# Mutating a minibinder against a bacterial nuclear transport factor 2 family protein

The binder covered a mixed surface on its target, a bacterial nuclear transport factor 2 family protein. Helices near the target's amino terminus presented aliphatic side chains among polar ones, beside a loop and strand from much later in the chain.

Target sequence: MTESIIVRVVNQYMAAWNTADAGIRNGLLRDCWSERGNYIDPTVVLAGRDALAMHIAQVQSRRPGAKLEFMSGVDVHHNVVRFLWRLVRADGTAGETSIDFGEIGSDLKLTKIVGFFGAVPMLPK

Starting binder, 82 residues: SVAELLKKAKTMPLYELGQAYKKLSPAEQIEFAKNLKDDDLQFVVARHAKDHGLAGSEVGEENYKAATAGDPEKQARLKHLQ

Structure prediction before any mutation:
């Protein structure tokens, strides 16, 4: 019934990605993302909360109506997290399942997210 | 009400908790902060109150400090409430 605070912080991070109003999104990020937090995925390396907010706005602009959805619960140990997600487009089609790893700082906010898109590589033959 | 919000606080989305807290009167904010039992929530709400100039941040900080006295890692978080 009661979720850990770390899981609730990650849920708020996902809500920020799914919020079109920039003012509301900035408020969500202020409460779940450290001011100097770093975001890394295959397409960008971002330093700080403002850079992440701008990036989210750009993604939403390129993909209007798209939403991120969890494909797993949030796995937590110590102050690190991982979870699966996918992008669902306005027409209902979905991208590949992706994984994020994250770190929670002493301020109970995300200080880092590192994302990998799509299936993990197969073992080399 | 404060009692209703205290019941929901452990399960509602954090953004919704913050908005509901902001809608409380200053006296209700102090009452909520006084009676909030979960130490992680005490920290989060106290920080929210401080960051938005709302009542209850000092009570929340005091309660968090008392609740976490035996936990050096959680005590270290007090710097974020100043």
């Amino acid at each position: 019934m009661t979720e850990s605070i770390i899981v609730r912080v990650v849920n708020q991070y996902m809500a920020a990605w799914n919020t079109a109003d920039a003012g509301i999104r900035n408020g969500l990020l202020r409460d779940c993302w450290s001011e100097r937090g770093n975001y890394i995925d295959p397409t960008v390396v971002l330093a700080g909360r403002d850079a992440l907010a701008m990036h989210i706005a750009q993604v939403q602009s390129r993909r209007p109506g798209a939403k991120l959805e969890f494909m797993s619960g949030v796995d937590v140990h110590h102050n690190v997290v991982r979870f699966l997600w996918r992008l669902v487009r306005a027409d209902g089609t979905a991208g590949e399942t992706s994984i994020d790893f994250g770190e929670i700082g002493s301020d109970l906010k995300l200080t880092k997210i590192v994302g990998f898109f799509g299936a993990v590589p197969m073992l080399p033959k | 009400s404060v009692a209703e919000l205290l019941k929901k606080a452990k399960t509602m989305p954090l953004y919704e908790l913050g908005q509901a807290y902001k809608k409380l009167s200053p006296a209700e904010q102090i009452e909520f902060a006084k009676n909030l039992k979960d130490d992680d929530l005490q920290f989060v709400v106290a920080r929210h109150a401080k960051d938005h100039g709302l009542a209850g941040s000092e009570v929340g900080e005091e309660n968090y400090k008392a609740a976490t006295a035996g936990d050096p890692e959680k005590q270290a978080r007090l710097k974020h409430l100043q």

All structures and outcomes here were computed from models of the interface, not measured.

Initially, binder Leu14 lay against target Ile5, Arg8 and Val9, while binder Phe43, Arg47, Arg77 and His80 met the target stretch from Ser106 to Lys109. Each trial mutated the best binder so far, called the reference.

## Trial 1: tyrosine 15 to leucine, leucine 17 to tryptophan, arginine 77 to leucine

The variant scored far below the reference. Binder Tyr15 had rested on target Ile24 and Leu28, and binder Arg77 on target Leu108, while position 17 had no stable contact. The leucines may have lacked the necessary reach, but no reliable binding pose emerged to show this.

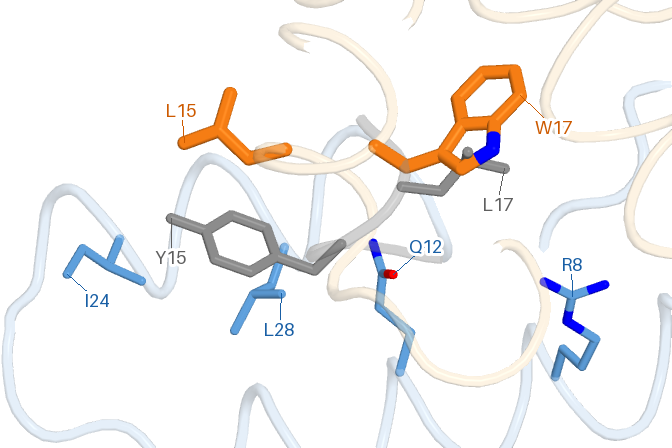
Tyrosine 15 to leucine and leucine 17 to tryptophan on the earlier pose, with old side chains gray, new ones orange, and target Arg8, Gln12, Ile24 and Leu28 blue. Here and below, any dashes link polar atoms that lie close in one sampled model; a bond that most other predictions lack is treated as absent in the text.

## Trial 2: alanine 9 to leucine, arginine 77 to tyrosine

This pair was predicted to be very harmful, leaving the binder's placement uncertain. Binder Ala9 had made a backbone hydrogen bond to target Arg8. Leucine retains that backbone, so added bulk there, or a rigid ring beside target Leu108, may have interfered.

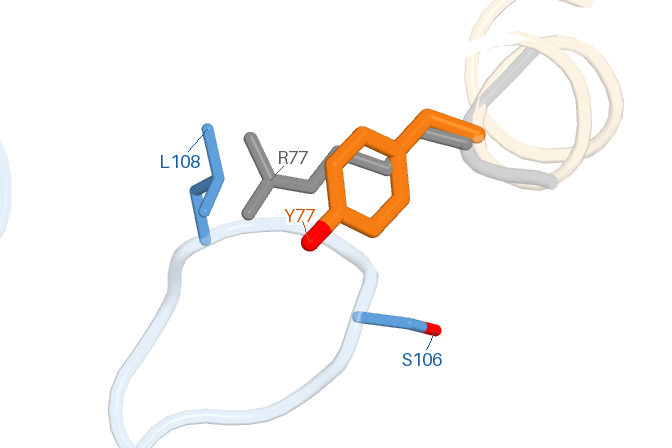
Arginine 77 to tyrosine, beside target Ser106 and Leu108.

## Trial 3: aspartate 40 to isoleucine, aspartate 51 to tryptophan

Predicted binding weakened sharply. Binder Asp40 had lain against target Ile5, and binder Asp51 had grazed target Arg30. Although isoleucine would seem to suit a nonpolar neighbor, the variant lacking both carboxylates could not be placed reliably.

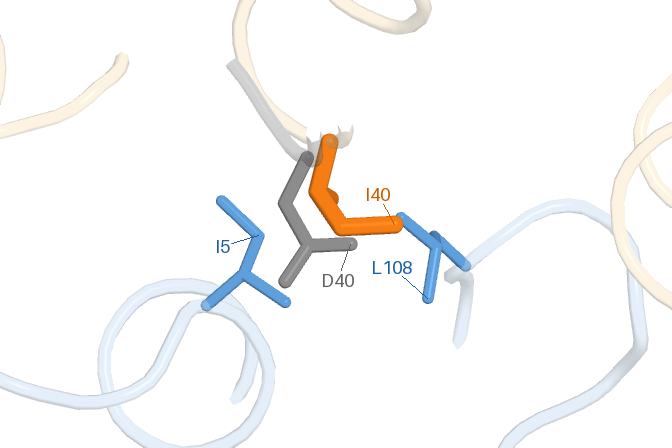
Aspartate 40 to isoleucine on the earlier pose, with target Ile5 and Leu108.

## Trial 4: leucine 14 to valine, arginine 47 to valine

The valines scored far below the reference, with no dependable pose. Shortening binder Leu14 plausibly loosened its fit against target Ile5, Arg8 and Val9. Valine also cannot reproduce the hydrogen bond from binder Arg47 to the backbone of target Asp107.

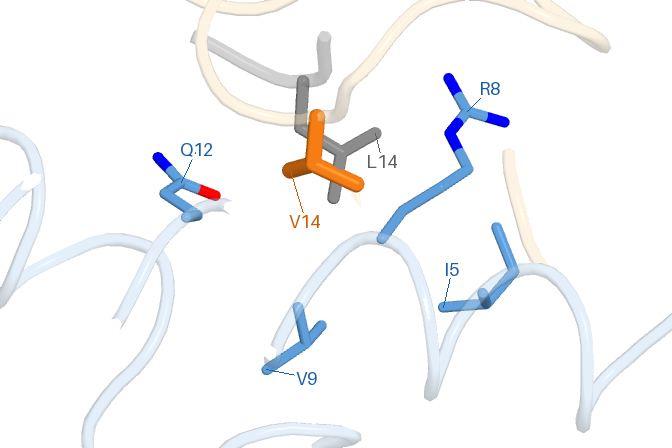
Leucine 14 to valine, among target Ile5, Arg8, Val9 and Gln12.

## Trial 5: alanine 9 to glycine, leucine 14 to tyrosine, histidine 48 to arginine

These mutations were predicted to weaken binding greatly, and the complex was ill defined. Glycine may have loosened the binder helix beside target Arg8, or tyrosine may have crowded the space that leucine filled. Binder His48 had only brushed target Asp31.

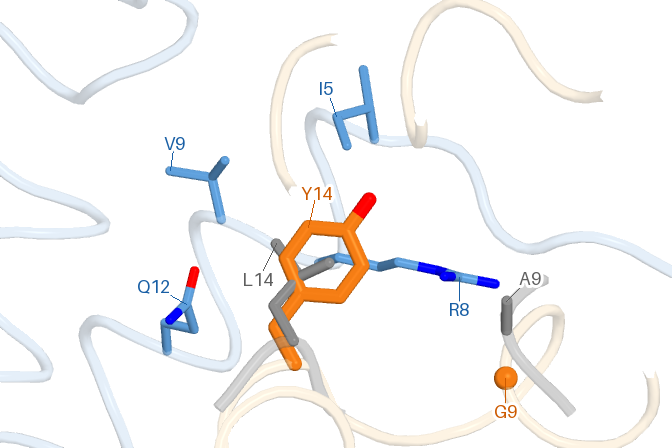
Leucine 14 to tyrosine and alanine 9 to glycine, with target Ile5, Arg8, Val9 and Gln12.

## Trial 6: alanine 76 to lysine, histidine 80 to aspartate

The result scored below the reference. Binder His80 had hydrogen bonded to target Ser106 and leaned on Asp107. Aspartate lost both contacts and put a negative charge near Asp107, a likely penalty. Position 76 still had no stable contact. Elsewhere, binder Arg77 gained a hydrogen bond to the target's Ser106 backbone, and binder Tyr15 left target Ile24.

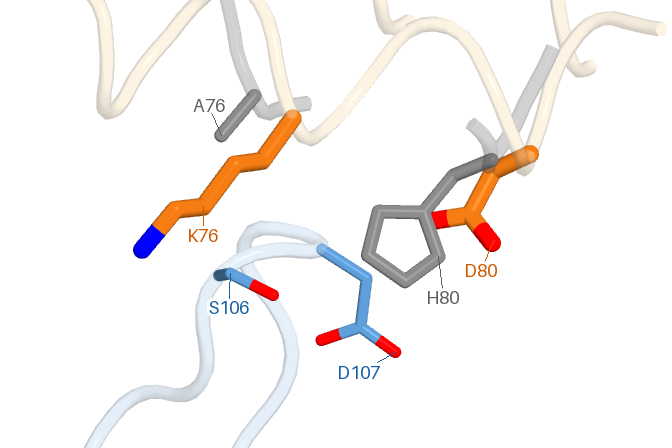
Histidine 80 to aspartate and alanine 76 to lysine, with target Ser106 and Asp107.

## Trial 7: leucine 41 to methionine, lysine 79 to alanine

Severe harm was predicted, with no trustworthy pose. Binder Leu41 had scarcely reached target Ile5 and Arg8, and binder Lys79 had skimmed target Ser106. Such marginal contacts did not explain the loss.

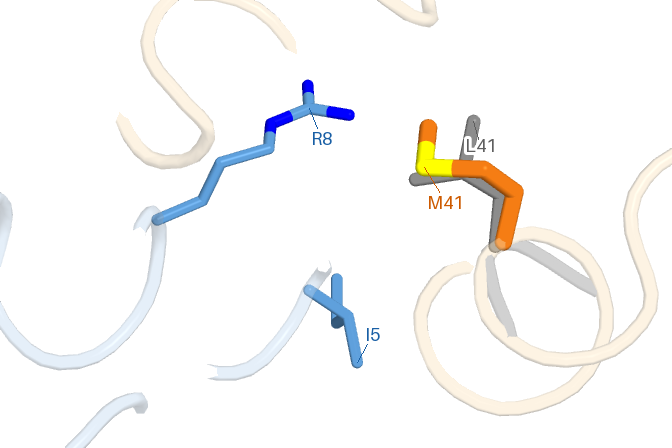
Leucine 41 to methionine on the earlier pose, near target Ile5 and Arg8.

## Trial 8: leucine 14 to glutamate, tyrosine 15 to valine, aspartate 40 to isoleucine

This combination scored far below the reference, still the starting design, and its placement was unresolved. In the old arrangement, glutamate would press a charge against nonpolar target Ile5 and Val9, while valine would offer target Leu28 less surface. Either could have contributed.

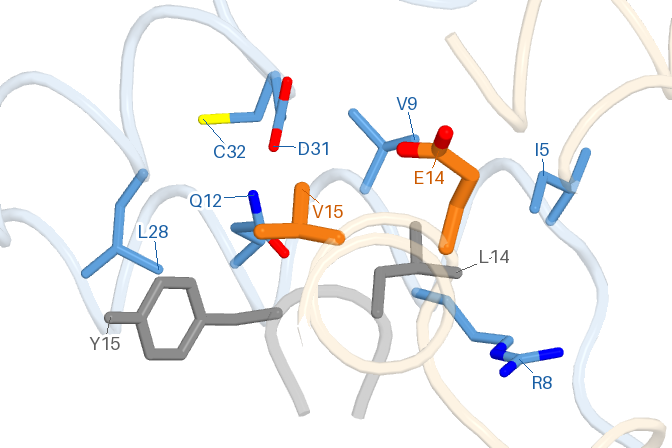
Leucine 14 to glutamate and tyrosine 15 to valine on the earlier pose, with target residues including Ile5, Val9 and Leu28.

## Trial 9: lysine 10 to glutamate, tyrosine 15 to histidine

The pair was predicted to strengthen binding and became part of the reference. Binder Glu10 kept the backbone hydrogen bond to target Arg8 but lost contact with Thr2. Binder His15 kept the backbone hydrogen bond to target Gln12 and the contact with Leu28, releasing Ile24. Glutamate may have suited the positive Arg8 better than lysine did, but no new contact explained the gain, and neither mutation was tested alone.

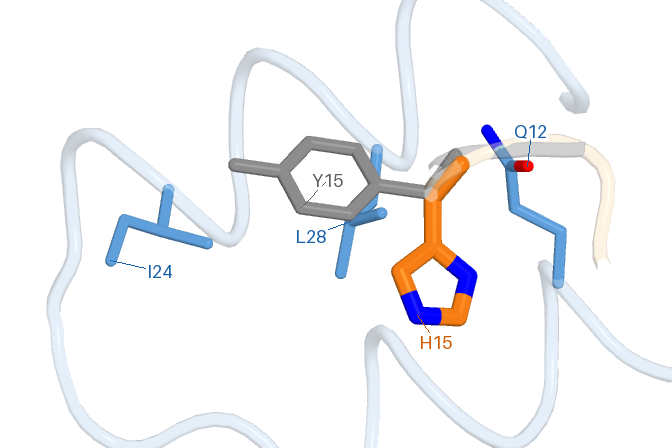
Tyrosine 15 to histidine, with target Gln12, Ile24 and Leu28.

## Trial 10: glutamate 61 to lysine, histidine 80 to phenylalanine

Together these scored far below the new reference and gave no credible pose. Phenylalanine cannot make histidine's hydrogen bond to target Ser106. Binder Glu61 had no lasting target contact, but reversing its charge could have acted indirectly.

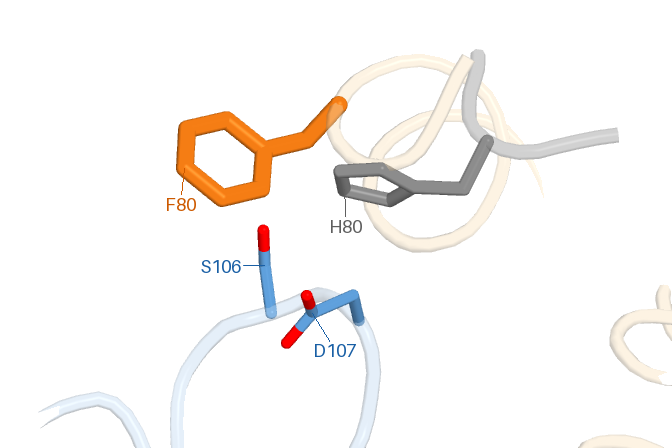
Histidine 80 to phenylalanine on the earlier pose, beside target Ser106 and Asp107.

## Trial 11: alanine 9 to aspartate, leucine 14 to tyrosine, histidine 80 to lysine

Much weaker binding was predicted, with an uncertain pose. Aspartate near target Arg8 and lysine near target Asp107 looked complementary in charge. However, as in trial 5, tyrosine may have fitted poorly against target Ile5 and Val9.

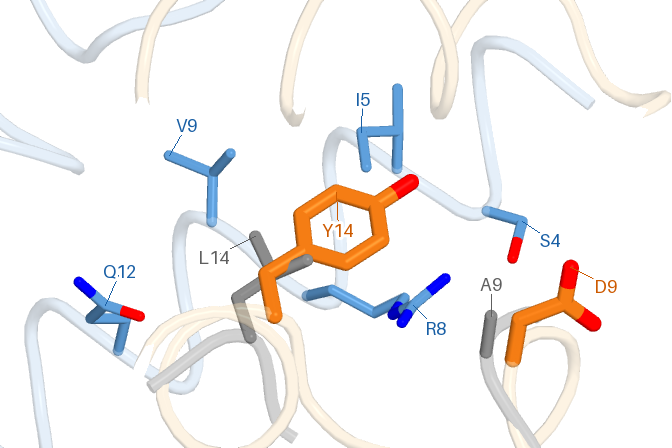
Leucine 14 to tyrosine and alanine 9 to aspartate on the earlier pose, with target Ser4, Ile5, Arg8, Val9 and Gln12.

## Trial 12: alanine 9 to leucine, leucine 41 to proline

The changes were predicted to be highly harmful, and no convincing complex formed. Proline may have distorted the binder helix carrying Phe43, Val44 and Arg47. Leucine near target Arg8 had also accompanied the loss in trial 2.

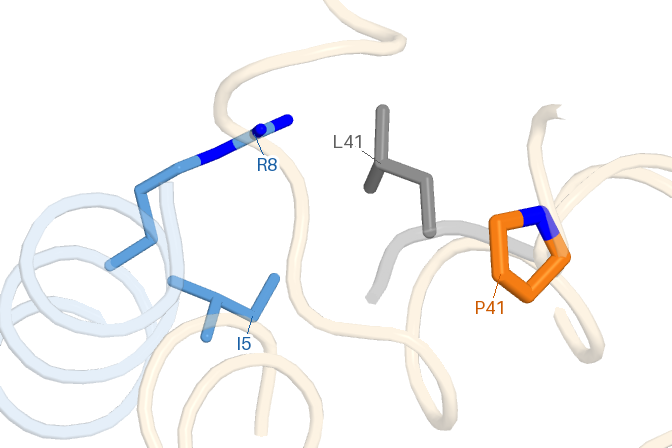
Leucine 41 to proline on the earlier pose, near target Ile5 and Arg8.

## Trial 13: leucine 14 to alanine, phenylalanine 43 to tryptophan, glutamate 73 to alanine

The design scored far below the reference and could not be positioned with confidence. Alanine probably left a gap over target Ile5 and Val9, while tryptophan may have crowded target Asp107 and Leu108. Binder Glu73 had only grazed target Asn79.

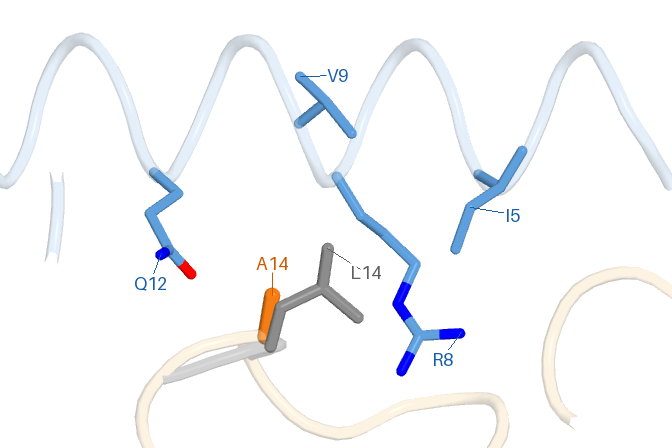
Leucine 14 to alanine on the earlier pose, with target Ile5, Arg8, Val9 and Gln12.

## Trial 14: lysine 34 to arginine, valine 44 to leucine, histidine 80 to phenylalanine

This set was predicted to be helpful and was carried forward. Binder Val44 had touched target Ile5, whereas the longer Leu44 also reached Leu108, plausibly joining these nonpolar patches. Binder Phe80 stayed against target Asp107 without the hydrogen bond to Ser106, and position 34 still lacked a stable contact. Phe80 had also appeared in trial 10, so its companions evidently mattered, although no mutation was isolated.

Elsewhere, binder Leu14 exchanged target Ile5 for Gln12, and binder His15 traded its bond to target Gln12 for contact with Ala15. Binder Arg47 gained a hydrogen bond to the target's Asp31 backbone, while binder Phe43 left target Leu108.

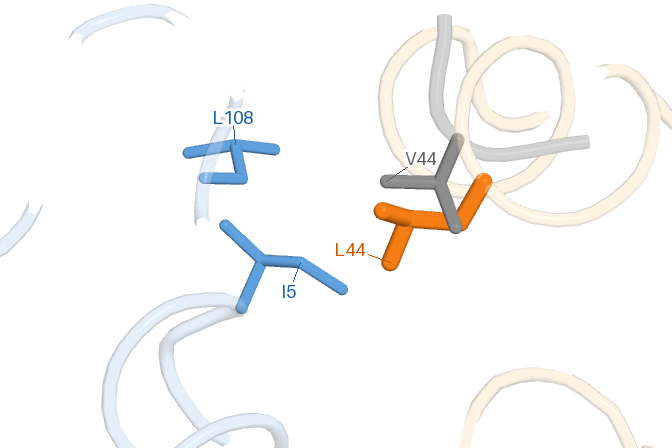
Valine 44 to leucine, with target Ile5 and Leu108.

## Trial 15: histidine 15 to leucine, phenylalanine 43 to histidine, arginine 77 to tryptophan

Predicted binding fell steeply, and the pose became unreliable. Binder His15 had covered target Ala15 and Leu28, and binder Phe43 had met target Asp107. Binder Arg77 had both touched target Leu108 and hydrogen bonded to the Ser106 backbone, a double role that rigid tryptophan may not have filled.

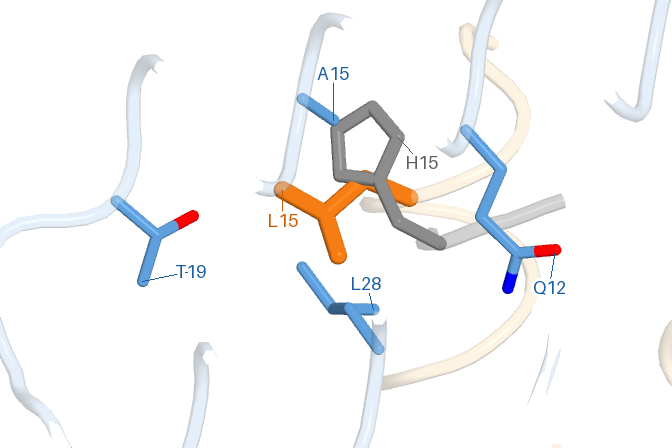
Histidine 15 to leucine on the earlier pose, with target Gln12, Ala15, Thr19 and Leu28.

## Trial 16: aspartate 40 to glycine, arginine 47 to methionine

The variant scored far below the reference, without a dependable pose. Methionine removed a positive charge near target Lys109, but could not replace arginine's hydrogen bonds to the target backbone at Asp31 and Asp107. Glycine removed the side chain facing target Ile5 and may have destabilized its own helix.

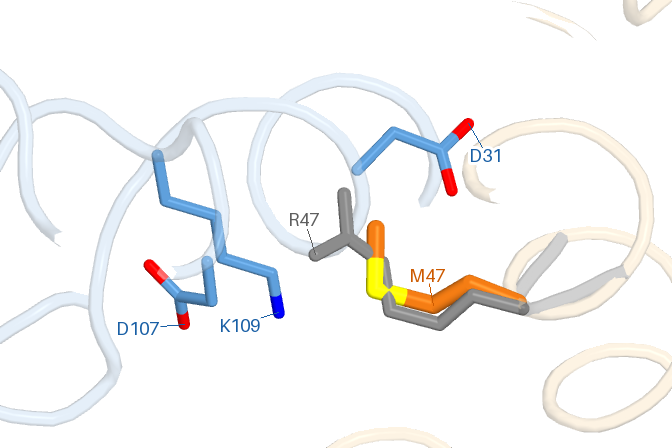
Arginine 47 to methionine on the earlier pose, with target Asp31, Asp107 and Lys109.

## What this target wants from a binder

The best design came from trial 14 and carried Glu10, His15, Arg34, Leu44 and Phe80. It scored far above the start, with a confidently predicted interface.

Final sequence: SVAELLKKAETMPLHELGQAYKKLSPAEQIEFARNLKDDDLQFLVARHAKDHGLAGSEVGEENYKAATAGDPEKQARLKFLQ

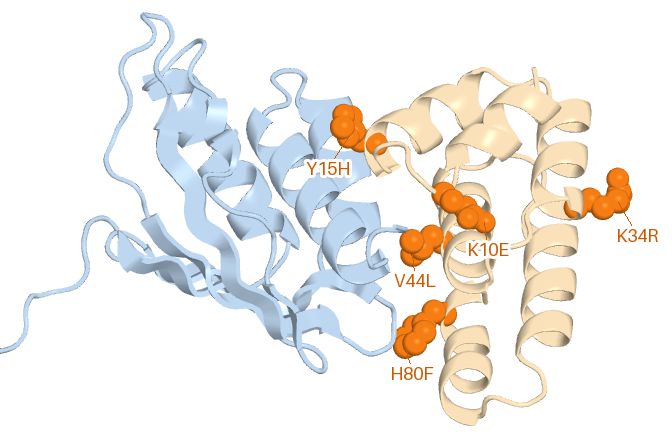
The final complex, with the target pale blue, the binder pale orange and side chains that differ from the start as orange spheres.

The predictions favored leucine at binder position 14, against target Arg8, Val9 and Gln12, and at position 44, spanning target Ile5 and Leu108. Binder rings flanked them: His15 on target Ala15 and Leu28, and Phe43 and Phe80 on target Asp107.

Polar contacts completed the modelled interface. Binder residues 9, 10 and 12 made backbone hydrogen bonds to target Arg8, while binder Arg47 and Arg77 reached the target backbone. Binder His48 and His52 hydrogen bonded to target Asp31, and binder Asp51 formed a salt bridge with target Arg30.

The predictions disfavored variants that replaced binder Ala9, Leu14, Asp40, Leu41, Arg47 or Arg77, or set a negative charge beside target Asp107. Because every trial combined mutations, these preferences applied to the combinations and remained inferences for any single position.